Interviewer: The target is a DUF669 domain-containing protein from Pseudomonas.

Target sequence: MKNNATGRFKWKVGAQAFESTDLGFVADDQSEDFVVQARSTASDGVDVELTLYIPERDPQRKKYTYGSHDEYQASVHYTVGGRPNSWQGGYVVREAADFSSSDPGIWRVKLIFGIEVALNGGVISIKGEGDVKGAAPWGKTLRKRFPSKPKRKPLPPG

Starting binder: METPAERFRREIEGMSPQEKADAVLAFLNDNGDPDSLVVLAEFARFRQVYRVLFFFAVKINEEARERFREAVDAV

This is the structural model for those sequences.
């Protein structure tokens, strides 16, 4: 997979600190999300990855708390040794985002998060922050994803 | 003959959207090929499942992503 994202993420799982510049940034126009991935390796050699799905349709919403049933809710996976685990608690804050300023083909987002995942028979707390810069998807997205239509109609069920 | 993905699709049909998403995530860890994404595309009507399918489509390649999107549009 070609990595078009730059930036830095830092997080802690218990006493172990992680830092990553191995990032992914993907915009998906059907879900109206951007997806951030941050990859690292634990001290025991196991590969880990944070994946954050952040809705783009409500640019004024800065905090996403687990358990909200808004249609445009955030979600987080924490992958350990290739096995992803969905978050089951916590929050993600979009501290800053810049989709249209001095470089309209480049999206910049700063995130702060504190999440909980089920792992190893317990609940693990993961806290961190990151800054990511990524190119808008080629060919369709030199225009911003959120120009004048902040929401799309939901797909009908079935 | 029924593929593993087709059998899996039938097995999870009665699950809630979030249960489907969790099950699909686990299944695709071992069966994350483009044909499986196409078979499971009918569950992309649930945002929770769509996000998982899209995650795997992006991990594979651009052609798989395009095939997945075509399958979602056809459902």
């Amino acid at each position: 997979m070609k990595n078009n994202a730059t930036g830095r993420f830092k997080w802690k799982v218990g006493a172990q600190a992680f830092e990553s510049t191995d990032l992914g940034f993907v915009a998906d126009d059907q879900s109206e999300d951007f997806v951030v991935q941050a990859r690292s390796t634990a001290s025991d050699g196991v590969d880990v990855e944070l994946t954050l799905y952040i809705p783009e349709r409500d640019p004024q919403r800065k905090k996403y708390t687990y358990g909200s049933h808004d249609e445009y809710q955030a979600s987080v996976h924490y992958t350990v040794g290739g096995r992803p685990n969905s978050w089951q608690g916590g929050y993600v804050v979009r501290e800053a985002a810049d989709f249209s300023s001095s470089d309209p083909g480049i999206w910049r987002v700063k995130l702060i998060f504190g999440i909980e995942v089920a792992l190893n028979g317990g609940v693990i707390s993961i806290k961190g922050e990151g800054d990511v810069k990524g190119a808008a998807p080629w060919g369709k997205t030199l225009r911003k994803r959120f120009p004048s239509k902040p929401k799309r109609k939901p797909l009908p069920p079935g | 003959m029924e593929t593993p993905a087709e059998r899996f699709r039938r097995e999870i049909e009665g699950m809630s959207p979030q249960e489907k998403a969790d099950a699909v995530l686990a299944f695709l860890n071992d069966n994350g090929d483009p044909d499986s994404l196409v078979v499971l595309a009918e569950f992309a009507r649930f945002r929770q499942v769509y996000r998982v399918l899209f995650f795997f489509a992006v991990k594979i390649n651009e052609e798989a992503r395009e095939r997945f999107r075509e399958a979602v549009d056809a459902v």

All structures and binding outcomes here are computed, not measured.

The first mutant is V52T, in binder helix 4, where Val52 grazes target His77. Is it a predicted improvement?

Designer: Yes, a large one, and it becomes the current lead. Thr52 still only grazes His77, but binder Val58 now meets target Trp138, Lys59 pairs with target Glu49, and Val72's backbone hydrogen-bonds to target Arg145. The effect may be indirect; Thr52's own contacts don't explain it.

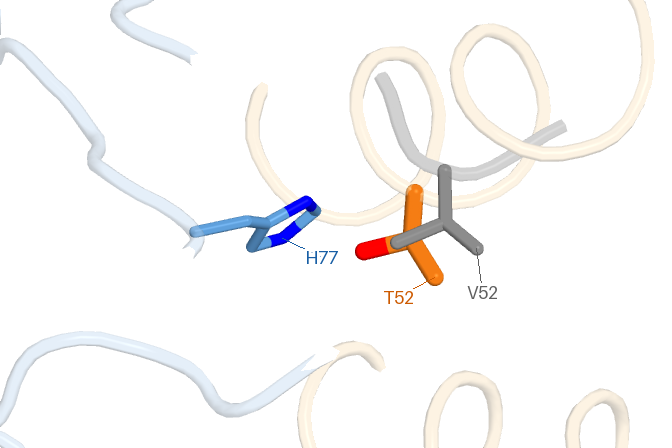
V52T beside target His77, with the old side chain gray, the new one orange and target residues blue. Dashes in these pictures mark polar contacts in a single prediction; the description keeps to bonds found in a majority of the models.

Interviewer: In L25F+T52V+K59R, Leu25 of helix 2 starts against target Pro84 and Ser86, Thr52 near His77, and Lys59 paired with Glu49. Should binding be kept, gained or lost?

Designer: Likely lost, by a wide margin. Phe25 lies on target His77 and Ser86, Arg59 trades Glu49 for Gly82 and Pro84, and binder Arg51 loses its salt bridge to target Asp33. Undoing the helpful threonine plausibly contributes.

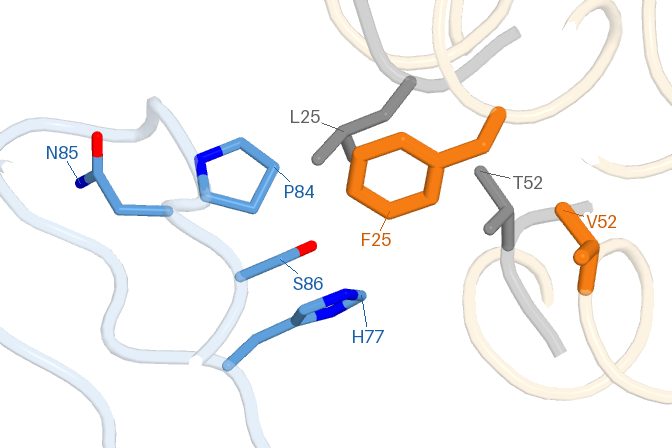
L25F and T52V with target His77, Pro84 and Ser86.

Interviewer: Consider R47E+R65L. Arg47 in helix 4 pairs with target Asp33 and touches Ser31, Pro55 and Phe146; Arg65 in helix 5 rests on Trp138. Tighter, looser or the same?

Designer: Predicted far looser, with no reliable placement. Glutamate would bring negative charge up against target Asp33, a likely problem, though the mutations can't be separated.

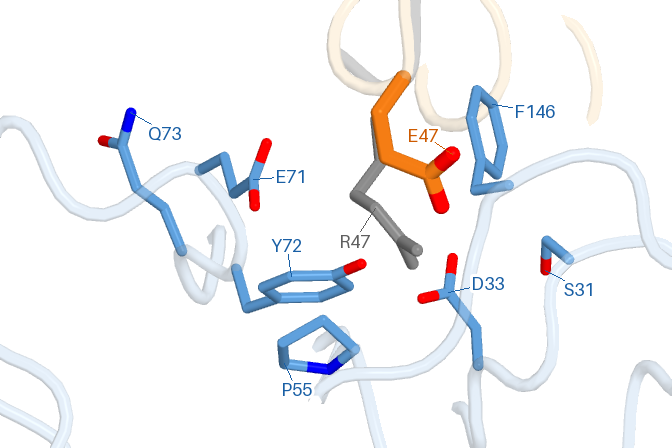
R47E overlaid on the lead's pose, near target Ser31, Asp33 and Phe146.

Interviewer: Next is G32P+F54K+K59L. Gly32 is in a loop without steady target contact, Phe54 covers target Val26, Asp28, Val35 and Trp138, and Lys59 pairs with Glu49. Which way does predicted affinity move?

Designer: Upward, making this the current lead. Lys54 forms a salt bridge with target Asp28 while still touching Trp138. Leu59 merely brushes Gly82, and Pro32 stays off the target. The new charge pair is an appealing explanation, but it isn't isolated.

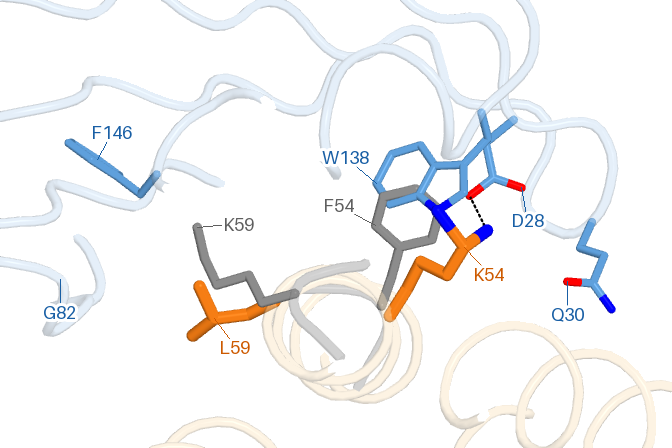
F54K and K59L with target Asp28, Gly82 and Trp138.

Interviewer: F55H+I60W changes two helix 4 residues: Phe55, which sits on target His77 and Pro84, and Ile60, which has no stable contact. Gain, loss or wash?

Designer: A heavy predicted loss, and the binder finds no convincing pose. I suspect the smaller, more polar histidine, since only position 55 was touching the target.

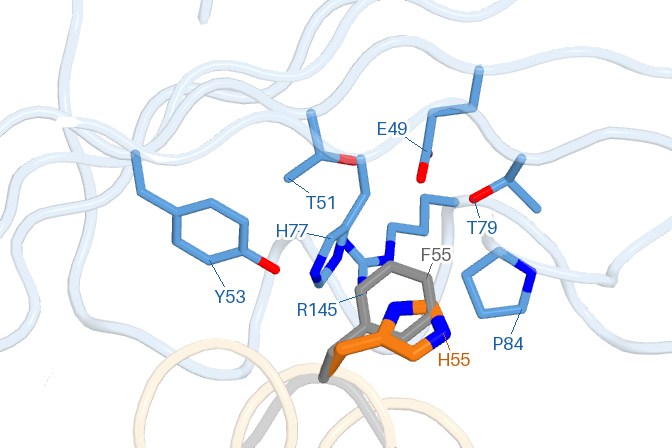
F55H overlaid on the lead's pose, near target Tyr53, His77 and Pro84.

Interviewer: Lys54 engages target Asp28 and Trp138, while Glu62 in helix 5 makes no steady contact. Does K54M+E62L reduce the predicted hold?

Designer: Yes, sharply, and the binder shifts. Met54 keeps target Trp138 and Leu62 reaches Leu142, but the Asp28 salt bridge is gone. The added hydrophobic contact apparently doesn't compensate.

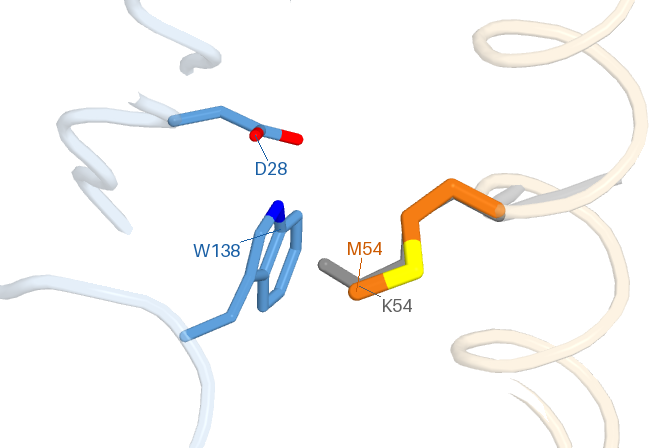
K54M with target Asp28 and Trp138.

Interviewer: Is F55H alone, replacing the ring on target His77 and Pro84, a predicted improvement?

Designer: No, a severe regression. In a shifted pose, His55 touches target Tyr53, Ser75 and His77 but leaves Pro84. Binder Arg47 loses its salt bridge to target Asp33, and Tyr50 its hydrogen bond to target Asp28. Phenylalanine seems to help seat the whole helix.

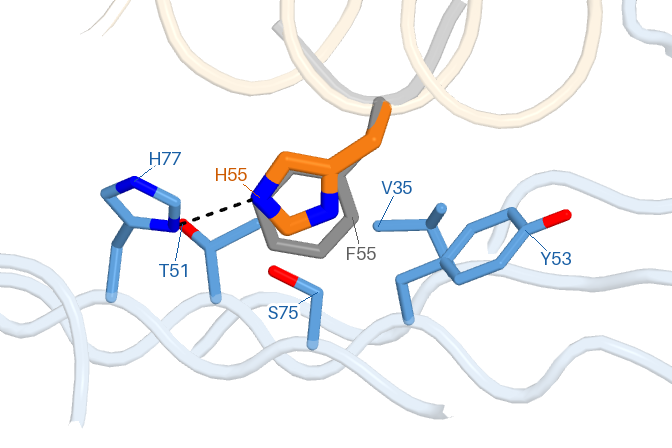
F55H with target Tyr53, Ser75 and His77.

Interviewer: K54L+F55W alters the lysine on target Asp28 and Trp138 and the phenylalanine on His77 and Pro84. Is binding expected to hold, rise or fall?

Designer: To fall steeply, with no trustworthy pose. Leucine can't pair with target Asp28, and tryptophan may be too bulky; either could be responsible.

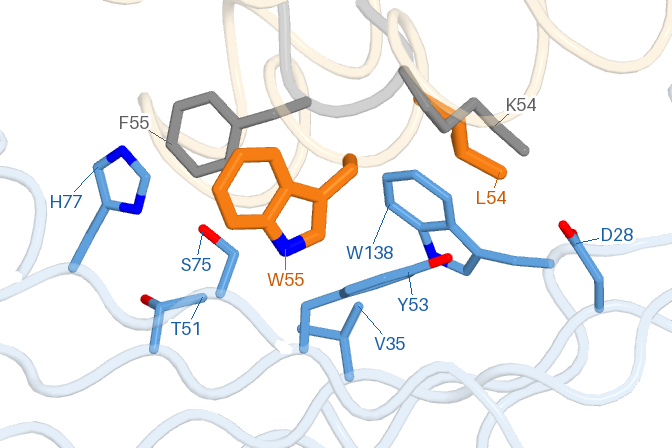
K54L and F55W with target Asp28, Tyr53, His77 and Trp138.

Interviewer: In F55M+L59F, Phe55 again starts on target His77 and Pro84, and Leu59 just brushes Gly82. What's the verdict?

Designer: Much looser, by prediction. The binder moves, putting Met55 on target Thr51 and Tyr53, while Phe59 scarcely reaches Gln37. A flexible hydrophobic chain may be a poor substitute for the flat ring, though both mutations could matter.

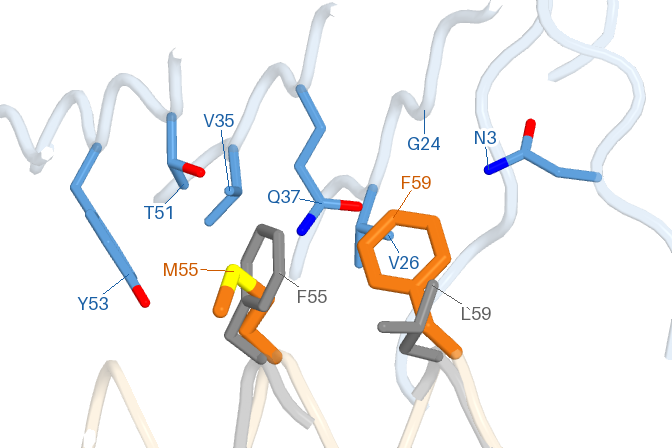
F55M and L59F with target Gln37, Thr51 and Tyr53.

Interviewer: Take Y50L+R51K+T52V. Tyr50 hydrogen-bonds to target Asp28 and Gln30. Arg51 pairs with Asp33, lies on Tyr53, and hydrogen-bonds to Ser75 and the Gln73 backbone. Thr52 grazes His77. Where does affinity go?

Designer: Likely far downward; no dependable pose emerges. Leucine lacks tyrosine's hydroxyl, lysine can't bond in as many directions as arginine, and the helpful threonine is gone. Their shares are unknown.

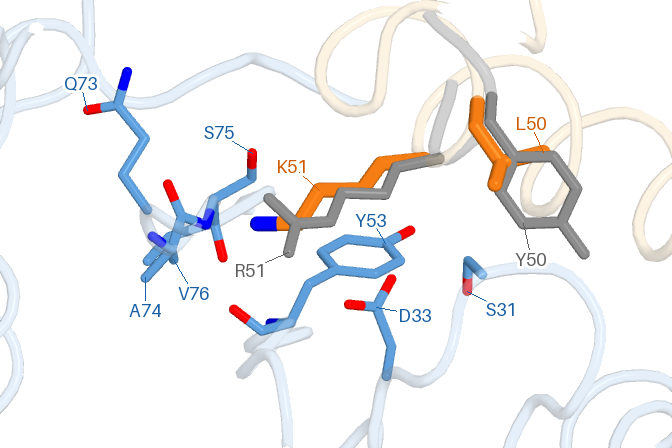
Y50L and R51K overlaid on the lead's pose, near target Ser31, Asp33, Tyr53 and Ser75.

Interviewer: K54R+I60W changes the lysine on target Asp28 and Trp138, plus the isoleucine without steady contact. Gain, loss or wash?

Designer: A predicted gain, and it becomes the current lead. Arg54 keeps both partners, and Trp60 stays off the target. In helix 5, Phe68 and Arg69 now meet target Trp138, and Asp73 hydrogen-bonds to the target's Arg143 backbone. Arginine's broad, charged tip may suit a spot between an acid and an aromatic ring, but Trp60 could help indirectly.

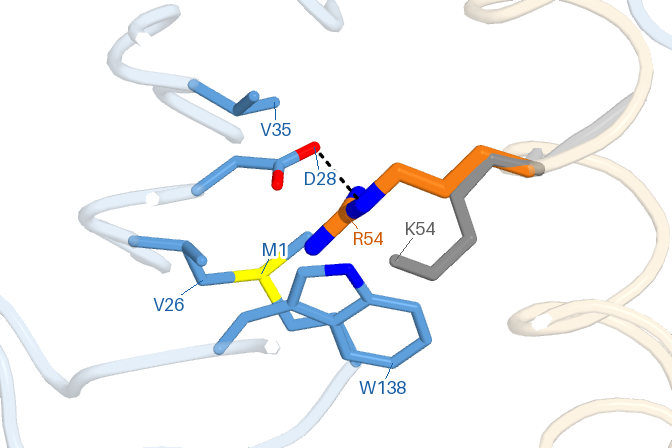
K54R with target Val26, Asp28 and Trp138.

Interviewer: Leu25 touches target Ser86, Arg54 holds Asp28 and Trp138, and Phe55 covers His77 and Pro84. Does L25V+R54L+F55H weaken the predicted grip?

Designer: Yes, greatly. The pose changes, Val25 hardly reaches target Ser86, and Leu54 touches Asp28 without a charge pair. His55 again sits by Tyr53, Ser75 and His77, and binder Asn29 lets go of target Arg83 and Pro84. F55H was damaging alone, so it may account for much of this.

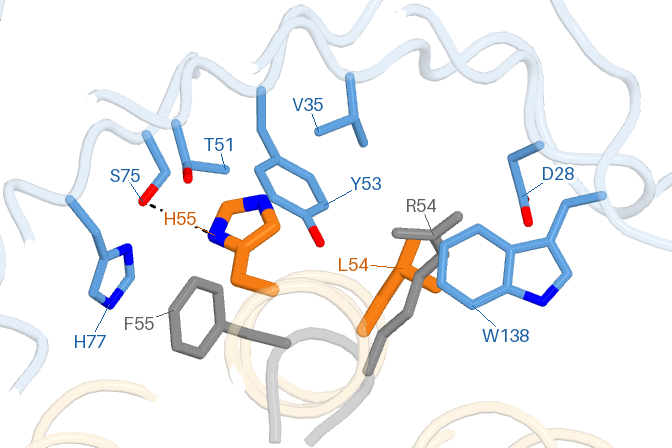
R54L and F55H with target Asp28, Tyr53, His77 and Trp138.

Interviewer: Arg47 pairs with target Asp33 and leans on Pro55 and Phe146. Does R47Q improve predicted binding?

Designer: No, it's a major regression. Gln47 only skims target Ser31 and Asp33. Binder Arg54 picks up a salt bridge to Asp33, but helix 5 loses contacts with target Trp138 and Arg143. Polarity alone seems insufficient without arginine's charge and reach.

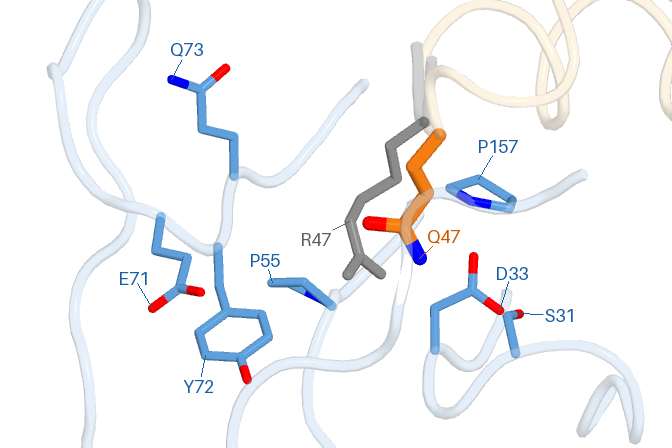
R47Q with target Ser31, Asp33 and Pro55.

Interviewer: With Q18F+F55Y, Gln18 in helix 2 starts lightly against target Tyr66 and Ser86, and Phe55 on His77 and Pro84. Should binding be kept, gained or lost?

Designer: Likely lost, and substantially. Phe18 settles on target Tyr66, and Tyr55 keeps the old partners while hydrogen-bonding to Glu49 and Thr79. Helix 5 loses contacts with target Arg143 and Arg145, but the local changes don't explain such a drop.

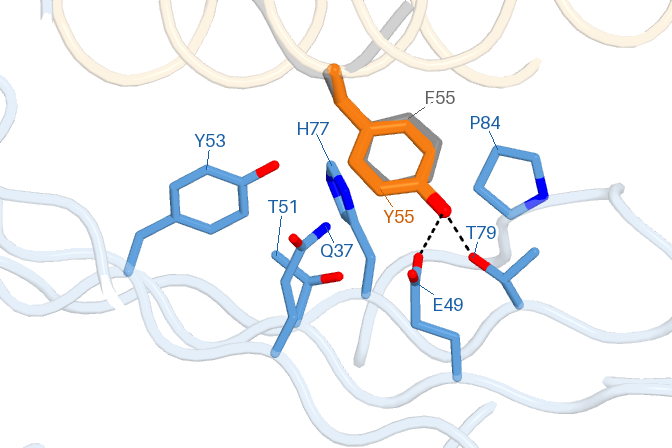
F55Y with target Glu49, His77, Thr79 and Pro84.

Interviewer: Now R51Y+R69V+D73Q. Arg51 engages target Asp33, Tyr53, Gln73 and Ser75. Arg69 lies on target Trp138 and Leu142, and binder Asp73 touches Leu142 and the Arg143 backbone. Tighter, looser or the same?

Designer: Predicted much looser. Tyr51 offers target Asp33 a hydrogen bond in place of a salt bridge, Val69 keeps only Trp138, and binder Gln73 barely reaches Lys140 and Thr141. Both helices give up contacts, so the cost may be shared.

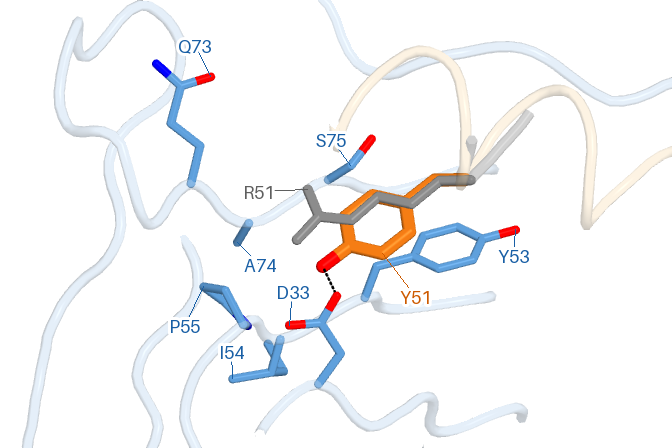
R51Y with target Asp33, Tyr53, Gln73 and Ser75.

Interviewer: In N29Q+A44P+R47M, Asn29 in helix 2 contacts target Arg83 and Pro84, Ala44 in helix 3 brushes Arg145 and Phe146, and Arg47 pairs with Asp33. Which way does affinity shift?

Designer: Probably far downward, with the placement left uncertain. Methionine removes the charge facing target Asp33, proline may distort the helix, and glutamine may overshoot asparagine's hydrogen bond to the Pro84 backbone.

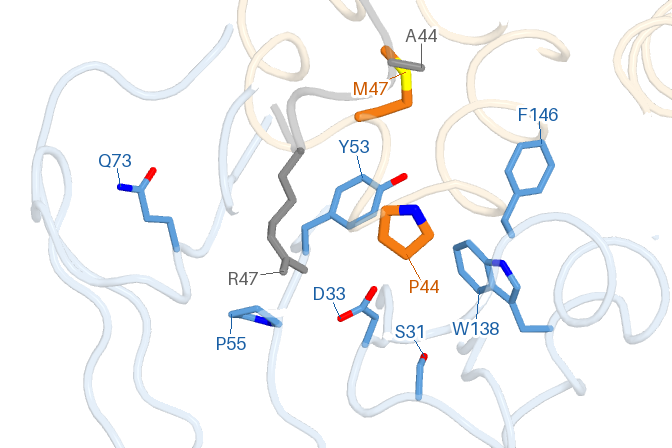
A44P and R47M with target Asp33, Pro55 and Phe146.

Interviewer: R51G+F56L+D73K changes the arginine paired with target Asp33, a phenylalanine on Pro84, and the aspartate by Leu142 and Arg143. Gain, loss or wash?

Designer: A large predicted loss, without a credible pose. Glycine erases Arg51's side-chain network and may destabilize helix 4, although the other mutations could contribute.

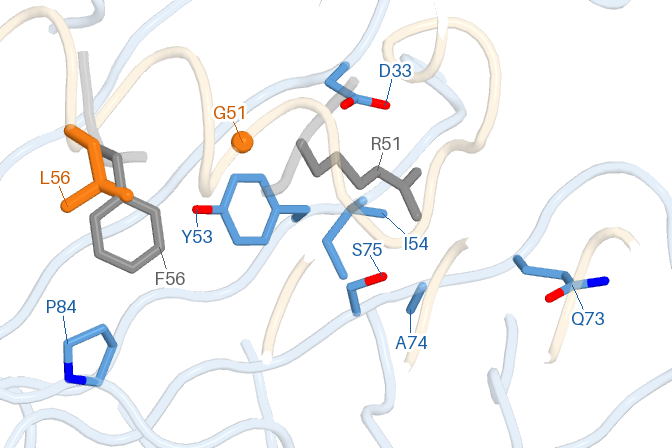
R51G and F56L overlaid on the lead's pose, near target Asp33, Tyr53 and Pro84.

Interviewer: Arg54 pairs with target Asp28 and rests on Trp138. Does R54I reduce the predicted hold?

Designer: Yes, drastically. Ile54 keeps no steady contact, and binder Gln48 and Tyr50 lose hydrogen bonds to target Gln73 and Gln30. This single mutation supports the idea that position 54 benefits from length and positive charge.

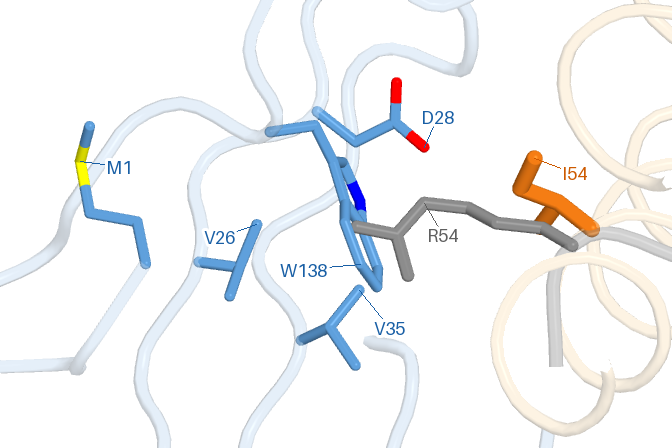
R54I with target Val26, Asp28 and Trp138.

Interviewer: Which design is best overall?

Designer: The lead carrying G32P+V52T+F54R+K59L+I60W. It is predicted to bind far better than the start, with a confidently modelled interface.

Final binder: METPAERFRREIEGMSPQEKADAVLAFLNDNPDPDSLVVLAEFARFRQVYRTLRFFAVLWNEEARERFREAVDAV

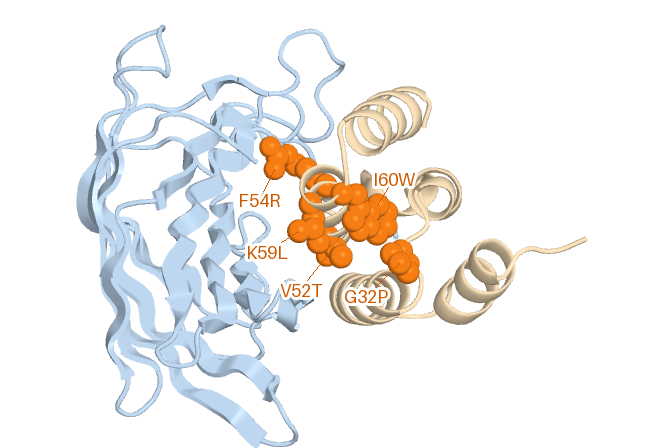
The final complex, with the target pale blue, the binder pale orange and side chains that differ from the start as orange spheres.

Interviewer: What does this target want from a binder?

Designer: The predictions favor long, positive side chains on helix 4: Arg47 and Arg51 facing target Asp33, and Arg54 between target Asp28 and Trp138. Single mutations support this at 47 and 54, while Arg51 was only changed alongside others. They also favor Phe55 against target His77 and Pro84, and threonine over valine at 52, despite its slight contact.

Around that core, binder Tyr50 hydrogen-bonds to target Asp28 and Gln30, Asn29 and Phe56 meet target Pro84, and helix 5 lays large side chains over target Trp138 and Leu142. Their individual worth is untested.

The predictions argue against neutralizing those arginines or replacing Phe55, even with another aromatic. New hydrophobic contacts or hydrogen bonds elsewhere never made up for such changes in these models.